Side-chain choices in a minibinder against a Gilliamella DUF3757 protein

An exposed strand and the loop beside it pose a mixed chemical problem. Their backbone groups give up water readily only if offered well-aligned hydrogen bonds in exchange, while the polar and nonpolar side chains among them each need a suitable neighbour. A minibinder of 74 residues faced such a site on a DUF3757 domain-containing protein from Gilliamella. Nothing here was measured experimentally; all structures and binding effects were computational predictions.

The target sequence: MKGKRLYSTMIAIACLASVFSVNAYQIDCPKEMSFKIKFEEIPEGWEISEDKTYTSSFSTLGLFHDKPALKASLVPAKGTIDGQQQKLIWEVNHVKDTVPYYVVCQYGSGVAITKKIDLSMKSCWAVYSEDKDGKQGALHCSVNEAKNLH

The starting binder sequence: MKKRMFYSERFTYKGRNYAAVFMREEGEPEYRLAVMPVFAQFISDFDGDDEVYDEGVTDEEKEELLAIARQFQR

Folding the sequences together gives this model.
């Protein structure tokens, strides 16, 4: 397999990357999510009509304190809302605890995915854009405090 | 829909974390105030002024929360 030398090189690069302090990073929400529907129970005498793959497009993202199932969405420190355009800035280090923050990417049909935020970050903001292929969104985070962002 | 601009300031009241949210629509002379828990669903579309979005507080507590929150108005 061709990949063994590449794996070793990538491992070494990853180890060297850990030497540099991370001051900022970006999490891109996937533009679409594909899924299948699984029924927990099908009533007696009935059967599934079609085994189909569905696609839902990206809708929005949000920031949560602790797991998103707890529904503790974070109030932004500041922002603007202008129709489809939103600029939201969050403080993510305002509480002296070890509870992590999570980004949630939300899609149509109740589909959502989530990822834990690095605890060393102090601010995050959402960047949305829309083109002919649909809506896109990314979370940007920084070690800088939200009060120093515009 | 008109452009909305907002800022918030966080504070603690009786061991709970709140946000004073100041929001203004484009063309309005002053910001409207809402108070809500920091870790609850963010309410960005409030229409009223001096609102407290916490069902667990008394009317007296709402007035106290608003009095504290008004101190953060820029």
């Amino acid at each position: 397999m061709k990949g063994k030398r590449l794996y070793s090189t990538m491992i070494a690069i990853a180890c060297l990357a850990s030497v540099f302090s991370v001051n900022a990073y970006q999490i891109d929400c996937p533009k679409e999510m594909s899924f299948k529907i699984k029924f927990e129970e099908i009533p007696e005498g009935w059967e599934i009509s079609e085994d189909k793959t569905y696609t839902s497009s990206f809708s929005t993202l949000g920031l949560f304190h602790d797991k998103p199932a707890l529904k503790a969405s974070l109030v932004p420190a500041k922002g603007t809302i202008d129709g489809q355009q939103q600029k939201l800035i969050w403080e993510v280090n305002h509480v002296k605890d070890t509870v992590p923050y999570y980004v949630v990417c939300q899609y149509g049909s109740g589909v959502a995915i989530t990822k834990k935020i690095d605890l060393s970050m102090k601010s995050c903001w959402a960047v949305y854009s829309e083109d002919k292929d649909g809506k896109q969104g990314a979370l940007h985070c920084s070690v800088n405090e939200a009060k120093n962002l515009h | 829909m008109k452009k909305r601009m907002f800022y918030s300031e966080r504070f603690t009241y009786k061991g709970r974390n709140y946000a004073a949210v100041f929001m203004r629509e484009e063309g309005e002379p002053e910001y409207r105030l809402a108070v809500m828990p920091v870790f609850a669903q963010f309410i960005s579309d409030f229409d009223g002024d001096d609102e407290v979005y916490d069902e667990g507080v008394t009317d007296e507590e709402k007035e106290e929360l608003l009095a504290i929150a008004r101190q953060f108005q820029r």

In the starting model, the binder's first strand paired with the target through backbone hydrogen bonds from R4, F6 and S8 to target I81, G79 and A77, respectively. Further along, binder R10 formed a salt bridge with target E91. A binder loop carrying V38, F39, A40 and F42 lay against the target loop from S73 to P76, and binder A19 and M36 rested on target V75. Each step made one mutation in the best design so far and was judged against that design.

The first step applied A40S, and the hold on the target was predicted to strengthen. In the binder loop, A40 had used its backbone to hydrogen-bond with target S73. Serine kept that interaction and added a bond between the two backbones. Since the new bond did not involve its hydroxyl, serine may have helped by favoring a better-aligned loop conformation. A40S was carried forward.

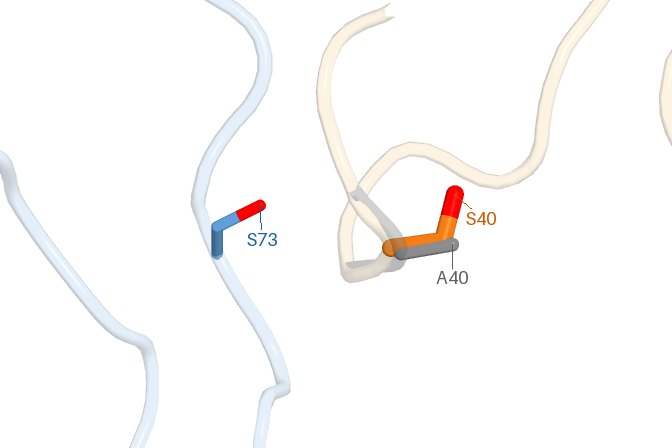
A40S is shown beside target S73, with the old side chain in gray, the new one in orange and the target in blue. In every panel, a dashed line is a polar contact in that particular model; the description keeps to bonds found in a majority of the models.

In predicted binding, the K3E variant was greatly impaired. Binder K3, just ahead of the first strand, had rested against target T80 and D82. Glutamate touched the same residues, and binder M1 gained a contact with target G83. The mutation did, however, replace a positive charge with a negative one beside the acidic D82, so a lost attraction, perhaps compounded by repulsion, was a plausible cause. K3 stayed.

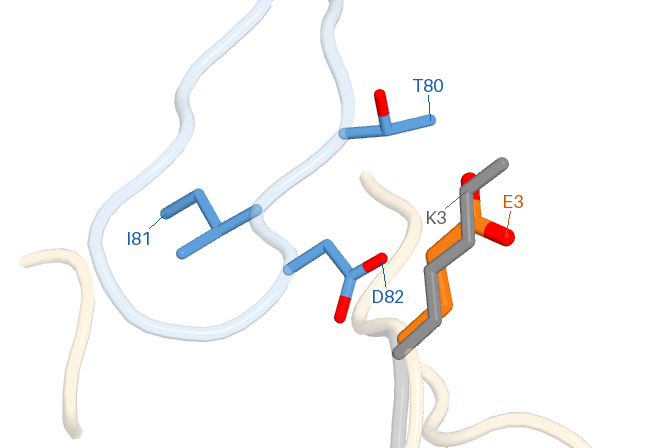
K3E is shown with target T80, I81 and D82.

With F39S in place, the modelled binder fell far short of the best design so far. In that design, the loop residue F39 lay against target H65, A72 and L74, whereas serine only grazed S73. Binder S8 and R10 also lost hydrogen bonds to the backbones of target A77 and E91, and binder M36 left target V75, although binder Y7 gained contact with target K78. Removing the ring seemed to unsettle the interface well beyond the loop.

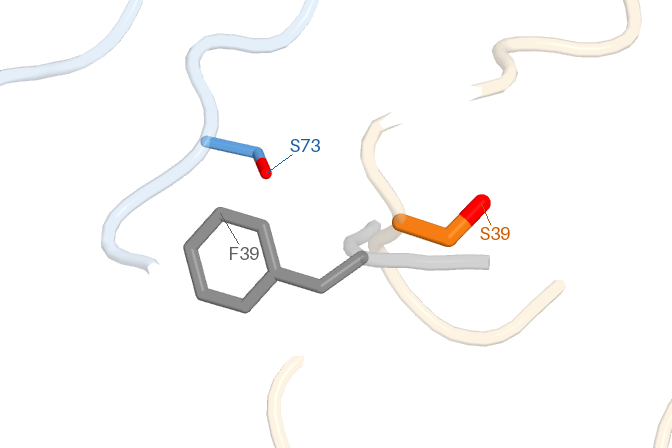
F39S is shown near target S73, with the old binder laid onto the new pose.

When F39D was applied, binding was expected to weaken sharply. The variant could not be placed on the target with confidence, so its contacts were unknown. Aspartate is short and costly to strip of water, which probably made it a poor substitute for a ring lying against target H65, A72 and L74. The mutation was dropped.

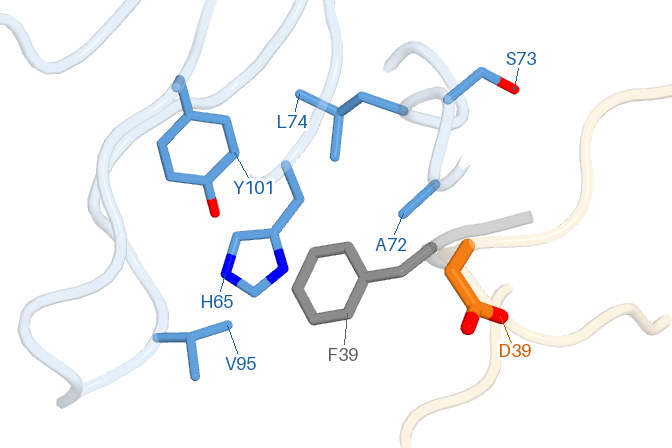
F39D is overlaid on the earlier design's pose, among target residues including H65, A72 and L74.

For the R4W variant, computed binding was much poorer. At this first-strand position, arginine and tryptophan made the same backbone hydrogen bond with target I81, so the contacts did not explain the result. Losing a positive charge in the neighbourhood of target D82 was one possibility, and the bulk of the indole ring was another. R4 was retained.

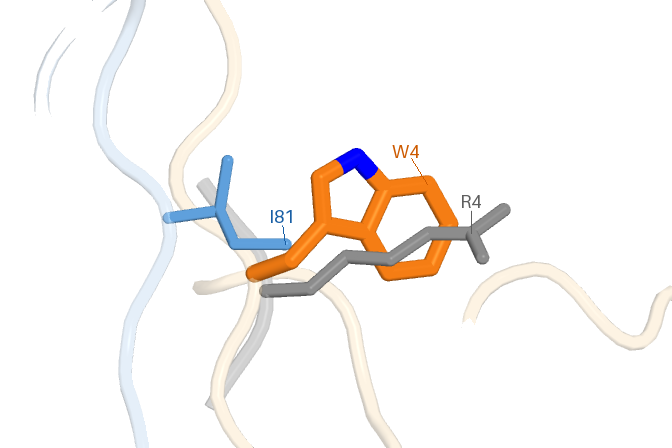
R4W is shown beside target I81.

With F39H in place, the binder was predicted to outbind the best design so far. Phenylalanine had offered only packing, against target H65, A72 and L74. Histidine still lay against H65, and it formed hydrogen bonds with both H65 and Y101 of the target. Its imidazole is a flat ring with nitrogens that can donate or accept such bonds, a combination that apparently suited these polar aromatic neighbours. F39H was carried forward alongside A40S.

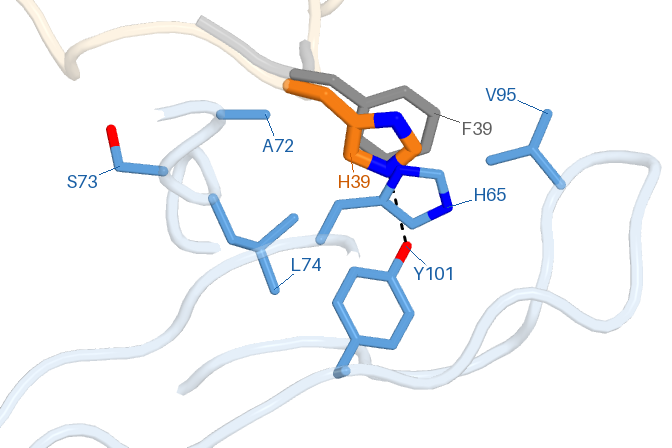
F39H is shown with target H65, A72, S73, L74, V95 and Y101.

When R10A was introduced, predicted binding weakened greatly. In the best design so far, R10 reached from the first strand to lie against target E91 and hydrogen-bond with its backbone. The alanine variant had no reliable bound arrangement. A methyl group has neither the reach nor the hydrogen-bond donors of arginine, which suggested that R10 had been anchoring this end of the strand. R10 was kept.

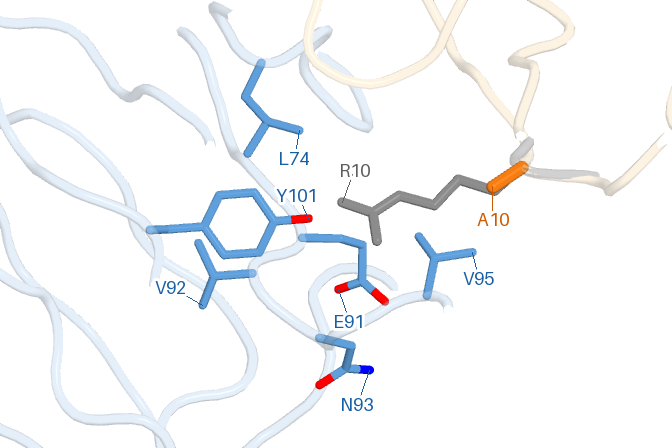
R10A is overlaid on the earlier design's pose, near target residues including E91, V92 and N93.

In modelled binding, the V38A variant was impaired. The backbone hydrogen bond from this loop position to target V75 survived. However, the adjacent binder H39 lost its bonds to target H65 and Y101, and the backbone of binder Q41 lost its bond to target S73. The bulk of valine may therefore have helped hold its neighbours in position, and alanine was not adopted.

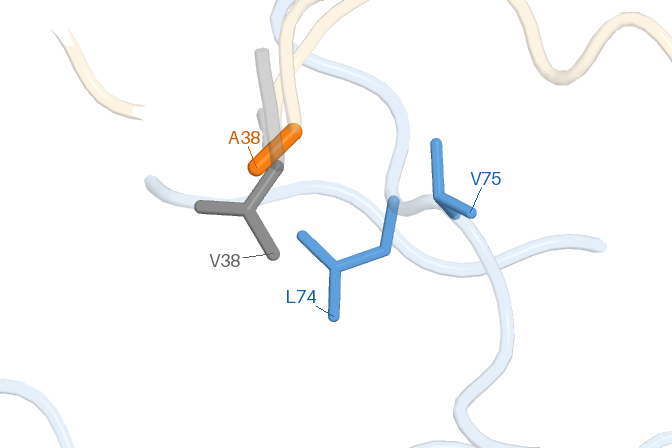
V38A is shown with target L74 and V75.

Carrying N17E, the binder was predicted to underperform the best design so far. N17 sat on the binder's second strand and only brushed target V95, as did the glutamate that replaced it. These similar contacts left the decline unexplained, although a longer, charged side chain might have been less well accommodated at the rim of the interface.

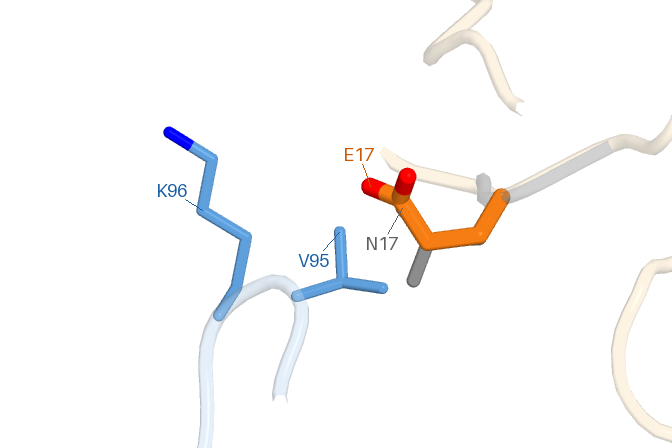
N17E is shown near target V95 and K96.

When N17G was applied, the grip on the target was expected to loosen considerably. Glycine made no consistent target contact. In the binder loop, H39 lost its hydrogen bonds to target H65 and Y101, and S40 lost its backbone pairing with target S73. Glycine tends to destabilize strands, so added flexibility may have spread to the loop. Both replacements suggested that asparagine suited its local surroundings despite its faint contact with the target, and N17 remained.

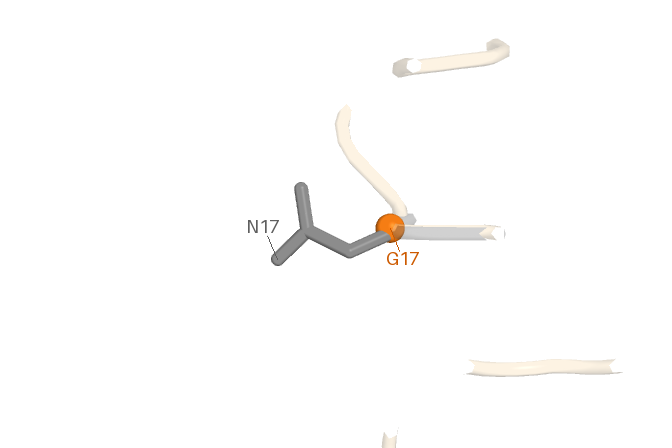
N17G is shown with the old binder laid onto the new pose and no target residue close enough to draw.

Predicted binding of the R4I variant was impaired, though the drop was smaller than that seen earlier with tryptophan. Once again the backbone bond to target I81 persisted, and the contacts offered no explanation. Isoleucine generally fits strands well, so the two results together hinted that arginine's charge or its comfort in water mattered here. Arginine was again retained.

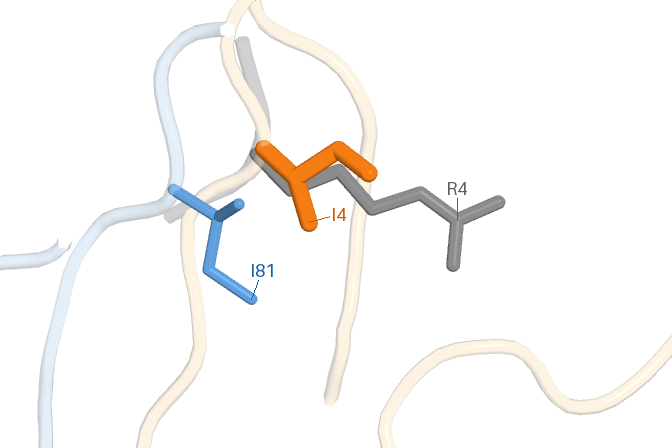
R4I is shown beside target I81.

With H39I in place, the modelled binder lagged far behind the best design so far. Isoleucine touched target H65 and A72, but its side chain could not reproduce histidine's hydrogen bonds to H65 and Y101. The backbone bond from binder Q41 to target S73 also disappeared. Taken with serine, aspartate and phenylalanine, this suggested that neither polarity nor nonpolar bulk was enough: the site seemed to prefer a flat ring, especially one able to hydrogen-bond. H39 stayed.

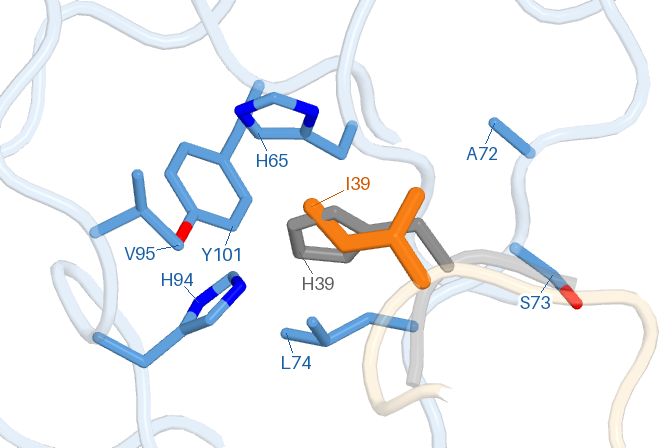
H39I is shown among target residues including H65, A72 and Y101.

When K3L was applied, binding was expected to weaken greatly. Lysine had lain against target T80 and D82, but the leucine variant's position on the target was too uncertain to assign contacts. Since a neutral replacement fared badly, as the acidic one had, lysine's positive charge near D82 probably mattered. K3 was kept.

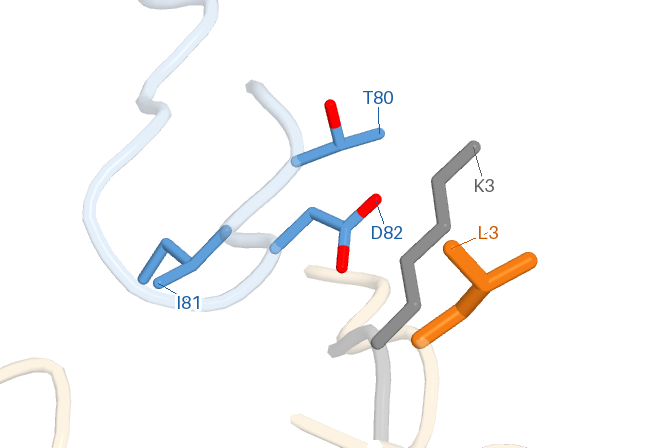
K3L is overlaid on the earlier design's pose, beside target T80, I81 and D82.

In predicted binding, the V38L variant was improved. Leucine preserved valine's backbone hydrogen bond to target V75 and added packing against target L74. Binder S40 and Q41 each gave up a hydrogen bond from their backbones to target S73, although the backbone pairing of S40 with S73 remained. The longer side chain probably covered enough nonpolar surface to outweigh those losses, consistent with the order of alanine, valine and leucine from least to most favored. V38L joined F39H and A40S.

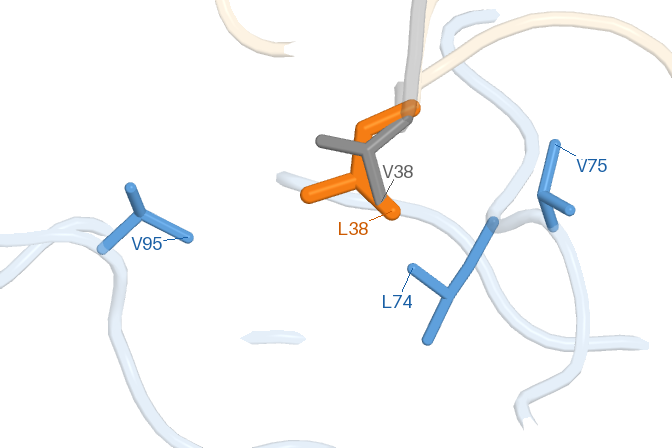
V38L is shown with target L74, V75 and V95.

With F6L in place, the binder was predicted to fall far below the best design so far. From the first strand, F6 had spread across target P76, K78, G79, I81 and L88 while its backbone paired with G79. The leucine variant gave no dependable complex. Leucine is nonpolar too, so the breadth and flatness of the ring may have mattered for covering a target glycine, which has no side chain.

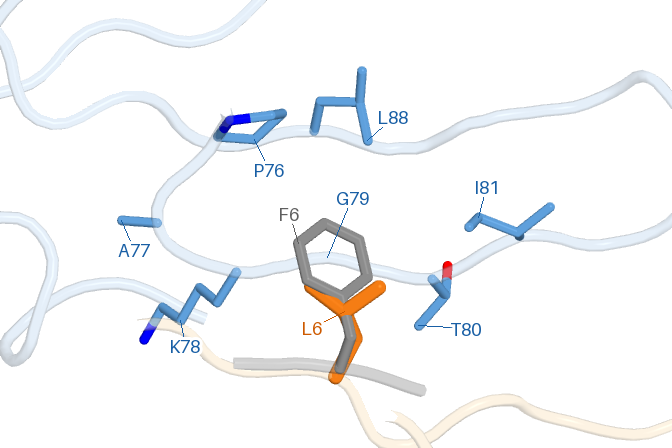
F6L is overlaid on the earlier design's pose, among target residues including P76, G79, I81 and L88.

When F6D was applied, computed binding dropped steeply. Again, the variant could not be placed reliably. Aspartate would have removed the ring and brought a charge to the nonpolar patch around target P76, I81 and L88, probably adding a cost for shedding water to the loss of packing. F6 remained.

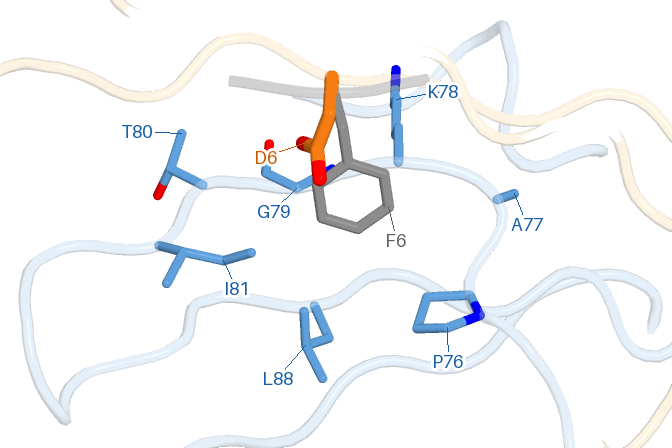
F6D is overlaid on the earlier design's pose, among target residues including P76, G79, I81 and L88.

The best design overall carried V38L+F39H+A40S. It ranked far above the starting binder in predicted binding, and its interface was modelled with confidence.

The final binder sequence: MKKRMFYSERFTYKGRNYAAVFMREEGEPEYRLAVMPLHSQFISDFDGDDEVYDEGVTDEEKEELLAIARQFQR

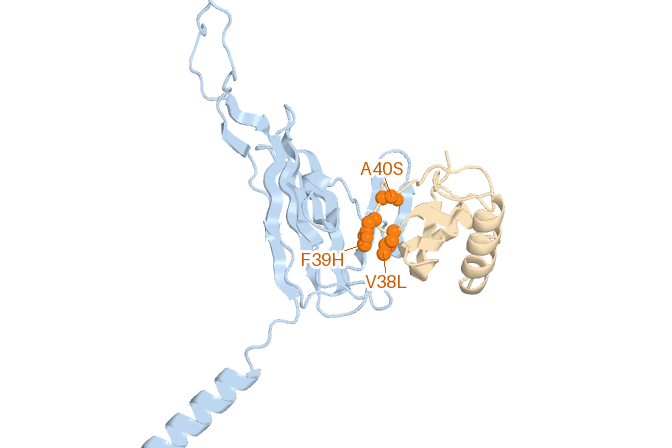
The whole final complex is shown with the target in pale blue, the binder in pale orange and the side chains changed by V38L+F39H+A40S as orange spheres.

The predictions favored a binder whose first strand paired with the backbone of target A77, G79 and I81. Along that stretch they preferred phenylalanine at binder position 6, lysine at 3 beside target D82, arginine at 4, and arginine at 10, which in the final model reached the backbone of target E91 and N93. In the binder loop they favored leucine at 38 against target L74, histidine at 39 bonding to target H65 and Y101, and serine at 40 pairing with target S73. Binder S8, A19, M36 and F42 completed the contacts around target V75 to A77, but were never varied.

The predictions argued against giving up the positive side chains at binder positions 3, 4 and 10, replacing the rings at 6 and 39 with aliphatic or small polar groups, shrinking the side chain at 38, or exchanging asparagine at 17 for glutamate or glycine.